Engineer: The target is 2,3,4,5-tetrahydropyridine-2,6-dicarboxylate N-succinyltransferase from Pseudomonadota: MQQLQNVIESAFERRADITPANVDTVTREAVNQVISLLDSGALRVAEKVDGQWVTHQWLKKAVLLSFRINDNQVIDGAESRYFDKVPMKFADYDEARFQKEGFRVVPPAAVRQGAYIARNTVSDAVLCEHRRLR

The starting antibody Fv, numbered sequentially along each chain, is: VH: QLQLQESGPGLVKPSETLTLTCTVSGGSISDPYSFWVWIRQPPGKGLEWIGHIFSFGSPNYNPSLKSRVTVSVDTSKNQFSLKLNSVAATDTALYYCARAREVSPNMMIGIWGQGTLVTVSS VL: QSALTQPASVSGSPGQSITISCTGTSSNIGGPGGASWYQQHPGKAPELMIYKVSERPSGVSDRFSGSKSGNTASLTISGLQAEDEADYYCSSRDNNRNLVFGGGTKLTVL

Computed backbone of the complex, before any changes:
């Protein structure tokens, strides 16, 4: 975890020079792992600590870097198509996994990879991304 | 100052598994920007990349060896290792461990161990 | 067989300049990974002399220079000295991020 944070913070300081074509292997892997951890809910950009919301700046930096290291791609949805750098969170979910996770996703909600949705939450006609919780 | 030292058997029988370990001193194997590399040199011949790994990444392997090779890191011992299965006489070589850095997309292998000779013979 | 082609040997006299070629393809030397060059004295490990086509690590003499044209990289050694007698290997990182080496060039200083 500290290794990921160190790489993310270093890359963020030089972010103006980072493109999808020139990003180094270590930075790309660190960003991808942080996004995966955010997607699983193992990490959260914002969380309550002793009743107060705390924002983890290095996780925000990782999200911002993800936009610098990826180009837009065509994404096929059931009702429409998207052109975005970030894949959809539930692209590979099946019914069993939705039942296990314990939340609802109501069409036409768009939920990007890296968003965490808590149990007993309902997502509806909104964009869900790294900062939209519960 | 960062130094690398190979260790392992000097003689391995055909069809057995070769295991080599590289001990890192004067630096940390957990440095996220270091690539830990295995390279071999058959007697009188050139250099051949075997594979490499960085601390939190997946290993990369030479496609010609990929089916037989494993590279791994042991952070508690500050070591990384090479496992090469089903060895034959053609695997006789001087084996180097090394530390590389990426100057994207180029790789520069700036620190090398002394090398350890491994002979595959009955 | 080596992925990159180098001459088997080159020679020169002290004070002269020599050039060692390294020919690959558009997927390695000709691509963004470019070339690196290593010097190996007998019985010793290789040492990095040039990376990213033309960059010298700290401590490497400016007598060593690198360049690339198309799919061919070149190492030039000016002001040849006896201690330059060694084997020289080029290396590249290909489009699949694999490292590849040339077969090596024996430099003899006459």
């Amino acid at each position: 975890m500290q290794q990921l944070q160190n790489v993310i913070e270093s890359a963020f300081e030089r972010r103006a020079d980072i493109t999808p074509a020139n990003v180094d292997t270590v930075t790309r892997e660190a960003v991808n792992q942080v996004i995966s951890l955010l997607d699983s809910g193992a990490l959260r950009v914002a969380e309550k600590v002793d009743g107060q919301w705390v924002t983890h700046q290095w996780l925000k930096k990782a999200v911002l870097l993800s936009f610098r290291i990826n180009d837009n791609q065509v994404i096929d949805g059931a009702e429409s198509r998207y052109f975005d750098k970030v894949p959809m969170k539930f692209a590979d979910y099946d019914e069993a996994r939705f039942q296990k996770e314990g939340f609802r996703v109501v069409p036409p909600a768009a939920v990007r990879q890296g968003a965490y949705i808590a149990r007993n939450t309902v997502s509806d006609a909104v964009l869900c991304e790294h900062r939209r919780l519960r | 100052q960062l130094q690398l030292q190979e260790s392992g058997p000097g003689l391995v029988k055909p069809s057995e598994t070769l295991t080599l370990t590289c001990t890192v001193s004067g630096g940390s194997i957990s440095d996220p920007y270091s690539f830990w590399v295995w390279i071999r040199q058959p007697p009188g011949k050139g250099l051949e990349w075997i594979g490499h790994i960085f601390s939190f990444g997946s290993p990369n392997y030479n496609p010609s060896l990929k089916s037989r090779v494993t590279v791994s890191v042991d952070t508690s011992k500050n070591q990384f290792s090479l496992k090469l299965n089903s060895v034959a006489a053609t695997d006789t070589a001087l084996y180097y461990c090394a530390r590389a850095r990426e100057v994207s997309p180029n790789m520069m292998i700036g620190i090398w161990g002394q090398g350890t000779l491994v002979t595959v013979s009955s | 067989q080596s992925a990159l082609t180098q001459p088997a040997s080159v020679s020169g006299s002290p004070g002269q300049s020599i050039t060692i070629s390294c020919t690959g393809t558009s997927s390695n030397i000709g691509g963004p990974g470019g070339a690196s060059w290593y010097q190996q004295h007998p019985g010793k490990a290789p040492e990095l002399m040039i990376y990213k086509v033309s960059e010298r690590p700290s401590g490497v003499s400016d007598r060593f220079s690198g360049s690339k044209s198309g799919n061919t990289a070149s190492l030039t050694i000016s002001g040849l000295q006896a201690e330059d007698e060694a084997d020289y290997y080029c290396s590249s990182r290909d489009n699949n991020r694999n490292l590849v080496f040339g077969g090596g060039t024996k430099l003899t200083v006459l």

Where do they meet?

Analyst: All structures and binding effects here are computed, not measured. VH loops cover a mostly helical patch around target Leu4, Val7, Thr25, Val26 and Glu29, with CDR-H3 reaching the adjacent loop at target Asp24.

Engineer: Round one changes VH proline 32 to lysine and VL asparagine 98 to threonine. If built, would this outbind the start?

Analyst: Probably not; it is predicted to fall far short. Pro32 in CDR-H1 rests against target Val7, while VL Asn98 has no stable contact. The variant finds no reliable binding position. A charge beside valine may be responsible, though neither mutation is tested alone.

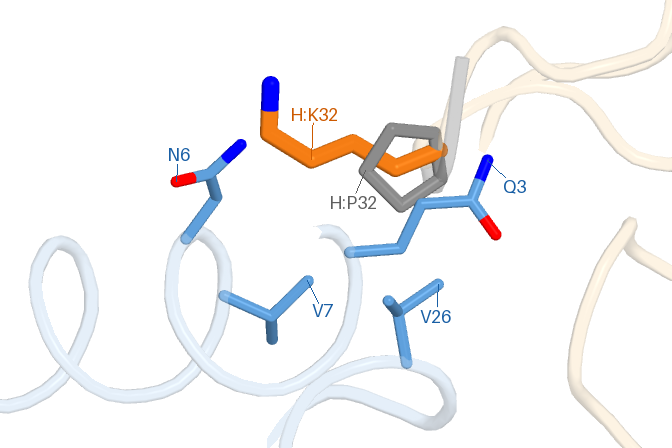
VH proline 32 to lysine near target Gln3, Val7 and Val26, with the old side chain gray, the new orange and the target blue. Only one of the repeated predictions is pictured each time, with dashes for its possible hydrogen bonds; the discussion ignores those that don't recur across predictions.

Engineer: Does VH proline 105 to leucine make a better or worse binder?

Analyst: A better one, as predicted, and it becomes the working design. Pro105 in CDR-H3 has no lasting contact, whereas leucine brushes the target loop from Ala21 to Asp24. VH Ser104 loses its contacts there, and VL Arg97 no longer sits near the like-charged target Arg28. Extra reach or a freer backbone may help.

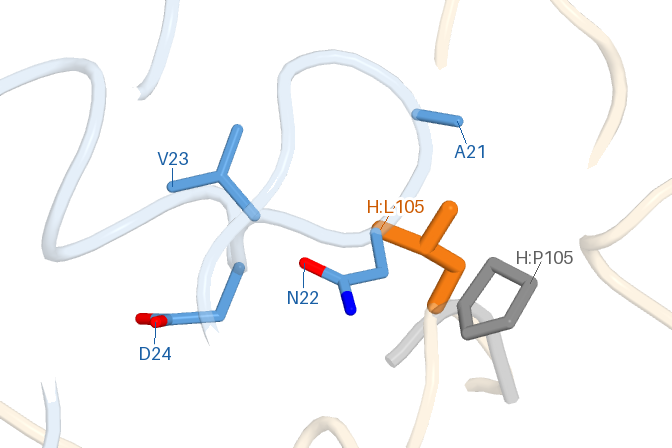
VH proline 105 to leucine beside target Ala21 through Asp24.

Engineer: With VH tyrosine 33 to methionine and phenylalanine 54 to tryptophan, is binding tightened or loosened?

Analyst: Greatly loosened, by the prediction. Tyr33 in CDR-H1 and Phe54 in CDR-H2 both lie against target Val26, and Phe54 also meets target Glu29. No convincing pose remains. Losing one ring or enlarging the other could spoil that fit.

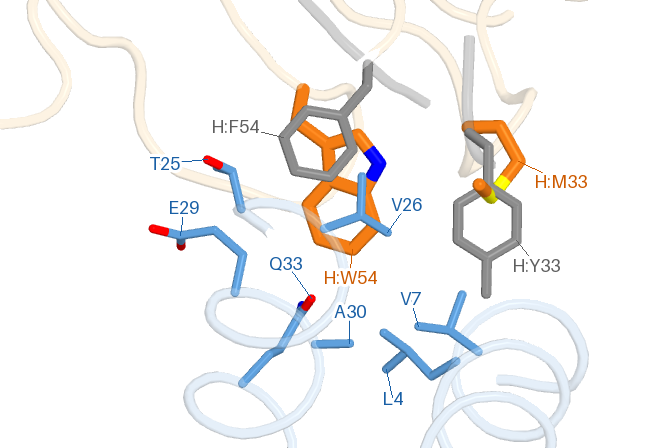
VH tyrosine 33 to methionine and phenylalanine 54 to tryptophan around target Val7, Val26 and Glu29.

Engineer: Do VH glutamate 102 to histidine and leucine 105 to tyrosine cost us anything?

Analyst: Yes, much of the predicted binding. Despite the nearby negative charge of target Asp24, Glu102 in CDR-H3 hydrogen-bonds to both the backbone and side chain of target Thr25. The variant cannot be placed reliably. Histidine may miss those bonds, or tyrosine may crowd the target loop.

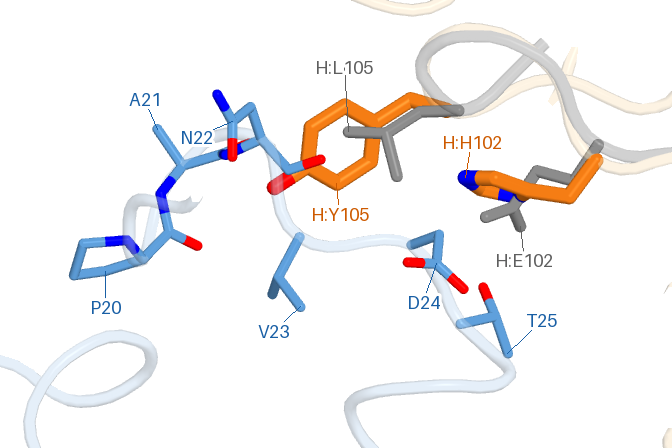
VH glutamate 102 to histidine and leucine 105 to tyrosine, overlaid on the earlier pose beside target Pro20 through Thr25.

Engineer: Is a variant with VH phenylalanine 56 to leucine and glycine 57 to lysine a poorer binder?

Analyst: Yes, far poorer in the model. Phe56 in CDR-H2 spans target Leu4, Val7, Val26, Glu29 and Ala30, while Gly57 skims target Glu29 and Gln33. The pose becomes uncertain, perhaps because leucine covers less of this surface or lysine lacks room.

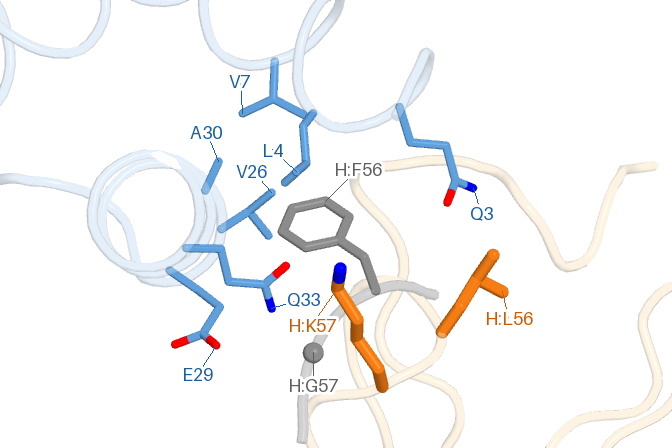
VH phenylalanine 56 to leucine and glycine 57 to lysine, overlaid on the earlier pose near target Leu4, Val26 and Gln33.

Engineer: Would VH glutamate 102 to arginine with leucine 105 to valine beat the working design?

Analyst: Probably not; computed binding is much weaker, with no dependable pose. Arginine could complement target Asp24, but it cannot accept hydrogen bonds from target Thr25 as glutamate can. The shorter valine may also contribute.

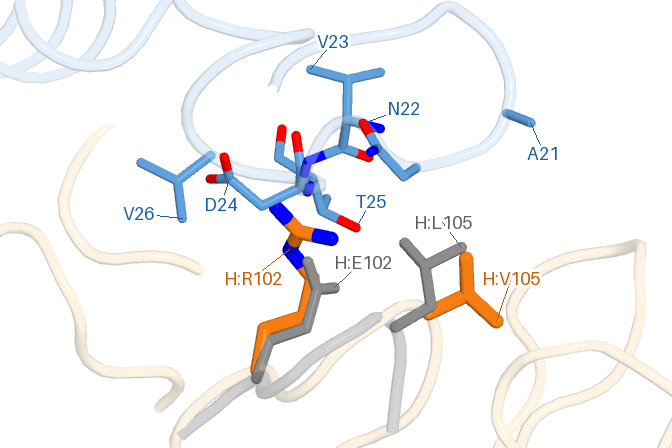
VH glutamate 102 to arginine and leucine 105 to valine, overlaid on the earlier pose beside target Ala21 through Val26.

Engineer: Is the binder better or worse with VH phenylalanine 54 to leucine and methionine 107 to leucine?

Analyst: It is predicted to be better, so both carry forward. Leu54 keeps the contacts with target Val26 and Glu29, and CDR-H3 position 107 has no steady contact before or after. VH Ser58 gains a backbone hydrogen bond to target Glu29, while VH Phe56 leaves target Val7. The smaller Leu54 may let CDR-H2 resettle, but the credit cannot be divided.

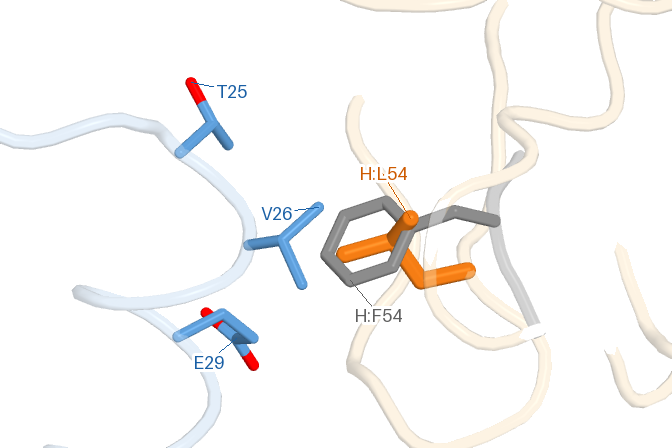
VH phenylalanine 54 to leucine beside target Thr25, Val26 and Glu29.

Engineer: Does VH phenylalanine 35 to aspartate tighten or loosen binding?

Analyst: It loosens modelled binding sharply. This CDR-H1 ring covers target Thr25 and Val26, and with aspartate no clear pose emerges. A small, charged group probably cannot replace that nonpolar packing.

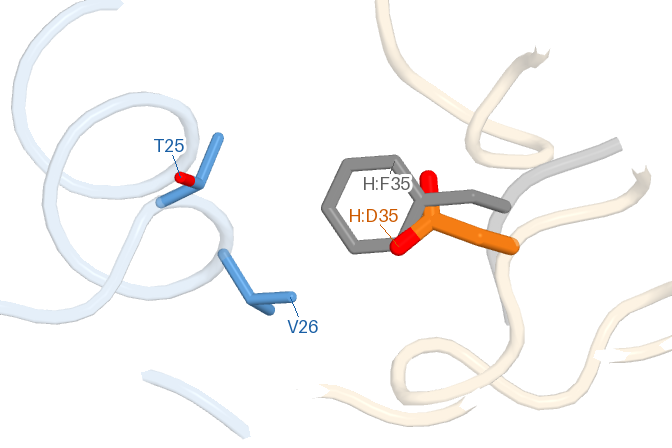
VH phenylalanine 35 to aspartate beside target Thr25 and Val26.

Engineer: Is there a cost to VH serine 30 to lysine with glutamate 102 to leucine?

Analyst: Yes, a large predicted loss, without a trustworthy pose. Ser30 in CDR-H1 only grazes target Gln3, so the likelier cause is leucine, whose side chain cannot hydrogen-bond to target Thr25.

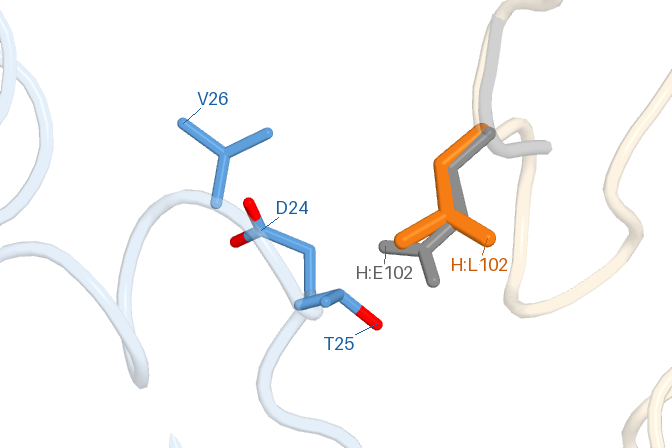
VH glutamate 102 to leucine, overlaid on the earlier pose near target Asp24, Thr25 and Val26.

Engineer: Do VH phenylalanine 35 to asparagine and glycine 57 to arginine give a poorer binder?

Analyst: Yes, it is expected to be far poorer, and its placement is unresolved. Asparagine is neutral but still a small, polar substitute for the ring over target Thr25 and Val26. Arginine might also crowd target Glu29 and Gln33.

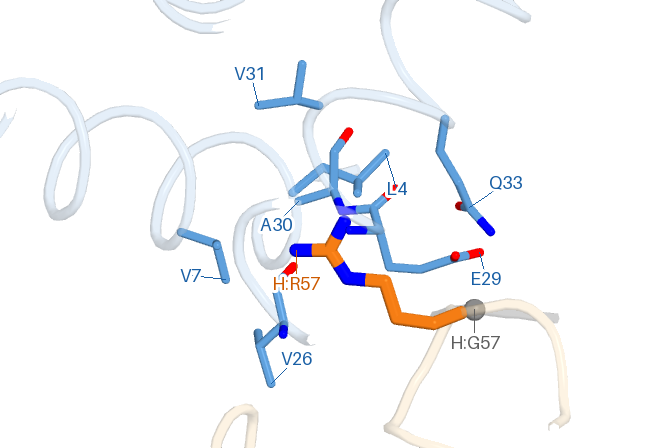
VH glycine 57 to arginine, overlaid on the earlier pose near target Glu29, Ala30 and Gln33.

Engineer: Would VH tyrosine 33 to lysine outbind the working design?

Analyst: Probably not; the prediction puts it far behind. Tyrosine presses against target Val26, which lysine hardly reaches, and VH Ser55 loses its hydrogen bond to target Gln3. The valine seems to prefer a broad ring to a flexible, charged chain.

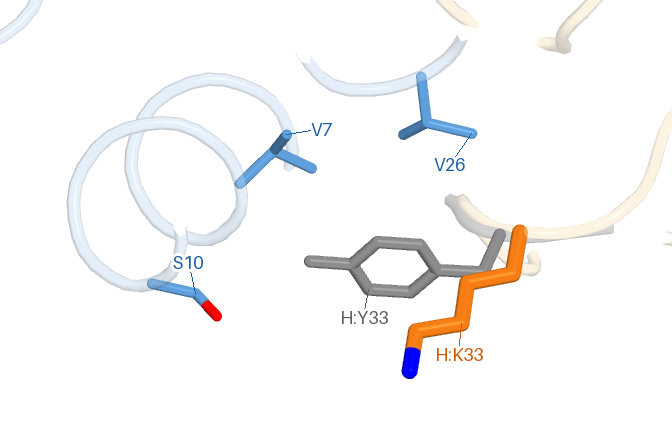
VH tyrosine 33 to lysine near target Val7, Ser10 and Val26.

Engineer: Do VH serine 30 to glycine and glycine 57 to aspartate make it better or worse?

Analyst: Much worse, computationally. Both original residues touch the target only lightly, yet the variant has no settled pose. Aspartate may repel target Glu29, or the loop may need glycine's flexibility; the new VH Gly30 could also matter.

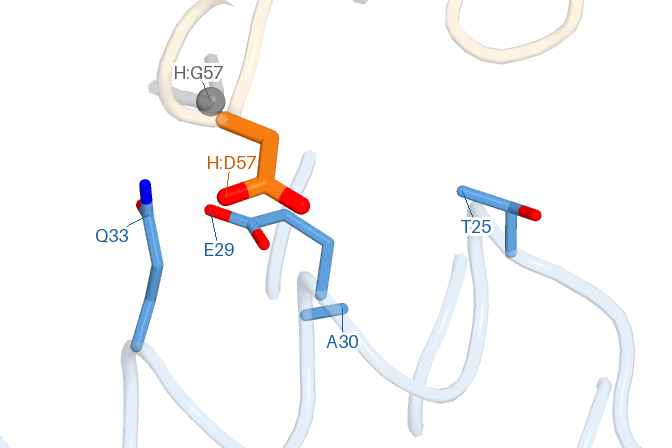
VH glycine 57 to aspartate, overlaid on the earlier pose near target Glu29 and Gln33.

Engineer: With VH glycine 57 to tyrosine and serine 58 to histidine, is binding tighter or looser?

Analyst: Far looser in the model. Tyr57 gains packing against target Leu4, Glu29, Ala30 and Gln33, but VH Phe56 loses target Leu4 and Val26. The hydrogen bonds from VH Ser58 to target Glu29 and VH Ser55 to target Gln3 also disappear. The new ring may displace a more useful one.

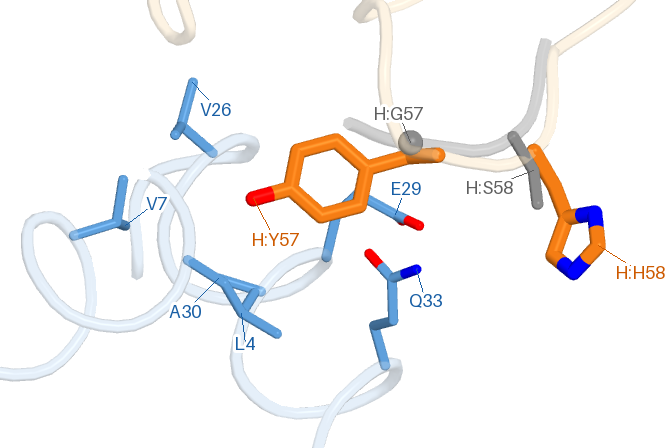
VH glycine 57 to tyrosine and serine 58 to histidine near target Leu4, Glu29 and Gln33.

Engineer: Does VH serine 30 to threonine cost anything?

Analyst: No, predicted binding holds about level. Either small hydroxyl side chain just brushes target Gln3, so the extra methyl seems to add little. The working design keeps serine.

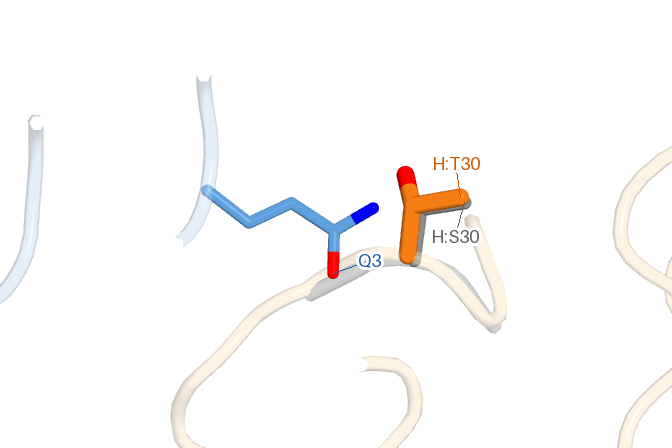
VH serine 30 to threonine beside target Gln3.

Engineer: This round changes VH proline 59 to alanine and VL arginine 97 to threonine. Is that a poorer binder?

Analyst: No, it is predicted to bind better, and both are kept. Arg97 in CDR-L3 skims target Val23, Thr25 and Arg28. Threonine makes no persistent contact, nor does either residue at VH 59. VH Ser58 now bonds to target Glu29 through its side chain instead of its backbone, while VH Ser55 loses its bond to target Gln3. Less positive charge near target Arg28 or a more relaxed CDR-H2 could explain the gain.

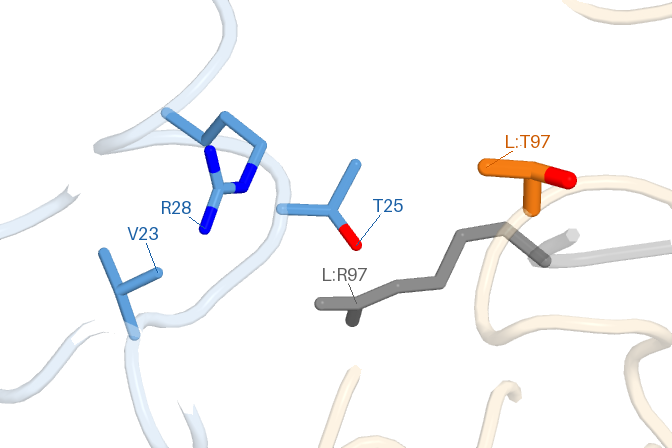
VL arginine 97 to threonine near target Val23, Thr25 and Arg28.

Engineer: Which design is best overall?

Analyst: The one carrying VH Leu54, Ala59, Leu105 and Leu107 with VL Thr97. It is predicted to bind far better than the start, with moderate confidence in its interface: VH: QLQLQESGPGLVKPSETLTLTCTVSGGSISDPYSFWVWIRQPPGKGLEWIGHILSFGSANYNPSLKSRVTVSVDTSKNQFSLKLNSVAATDTALYYCARAREVSLNLMIGIWGQGTLVTVSS VL: QSALTQPASVSGSPGQSITISCTGTSSNIGGPGGASWYQQHPGKAPELMIYKVSERPSGVSDRFSGSKSGNTASLTISGLQAEDEADYYCSSRDNNTNLVFGGGTKLTVL

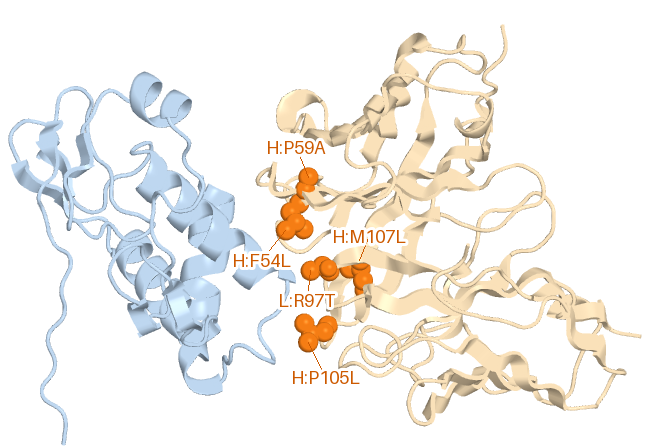
The final complex, with the target pale blue, the binder pale orange and side chains differing from the start as orange spheres.

Engineer: What does this target want from a binder?

Analyst: The predictions favor nonpolar cover around target Val26, from rings at VH 33, 35 and 56 and leucine at VH 54, with VH Pro32 against target Val7. They also favor hydrogen bonds from VH Glu102 and VL Arg93 to target Thr25, and from VH Ser58 to target Glu29.

The clearest thing to avoid is trading the rings at VH 33 or 35 for charged side chains. Replacing VH Gly57 or Glu102 also fares badly every time, though always alongside another mutation. The predicted gains preserve the central packing and adjust the loops around it.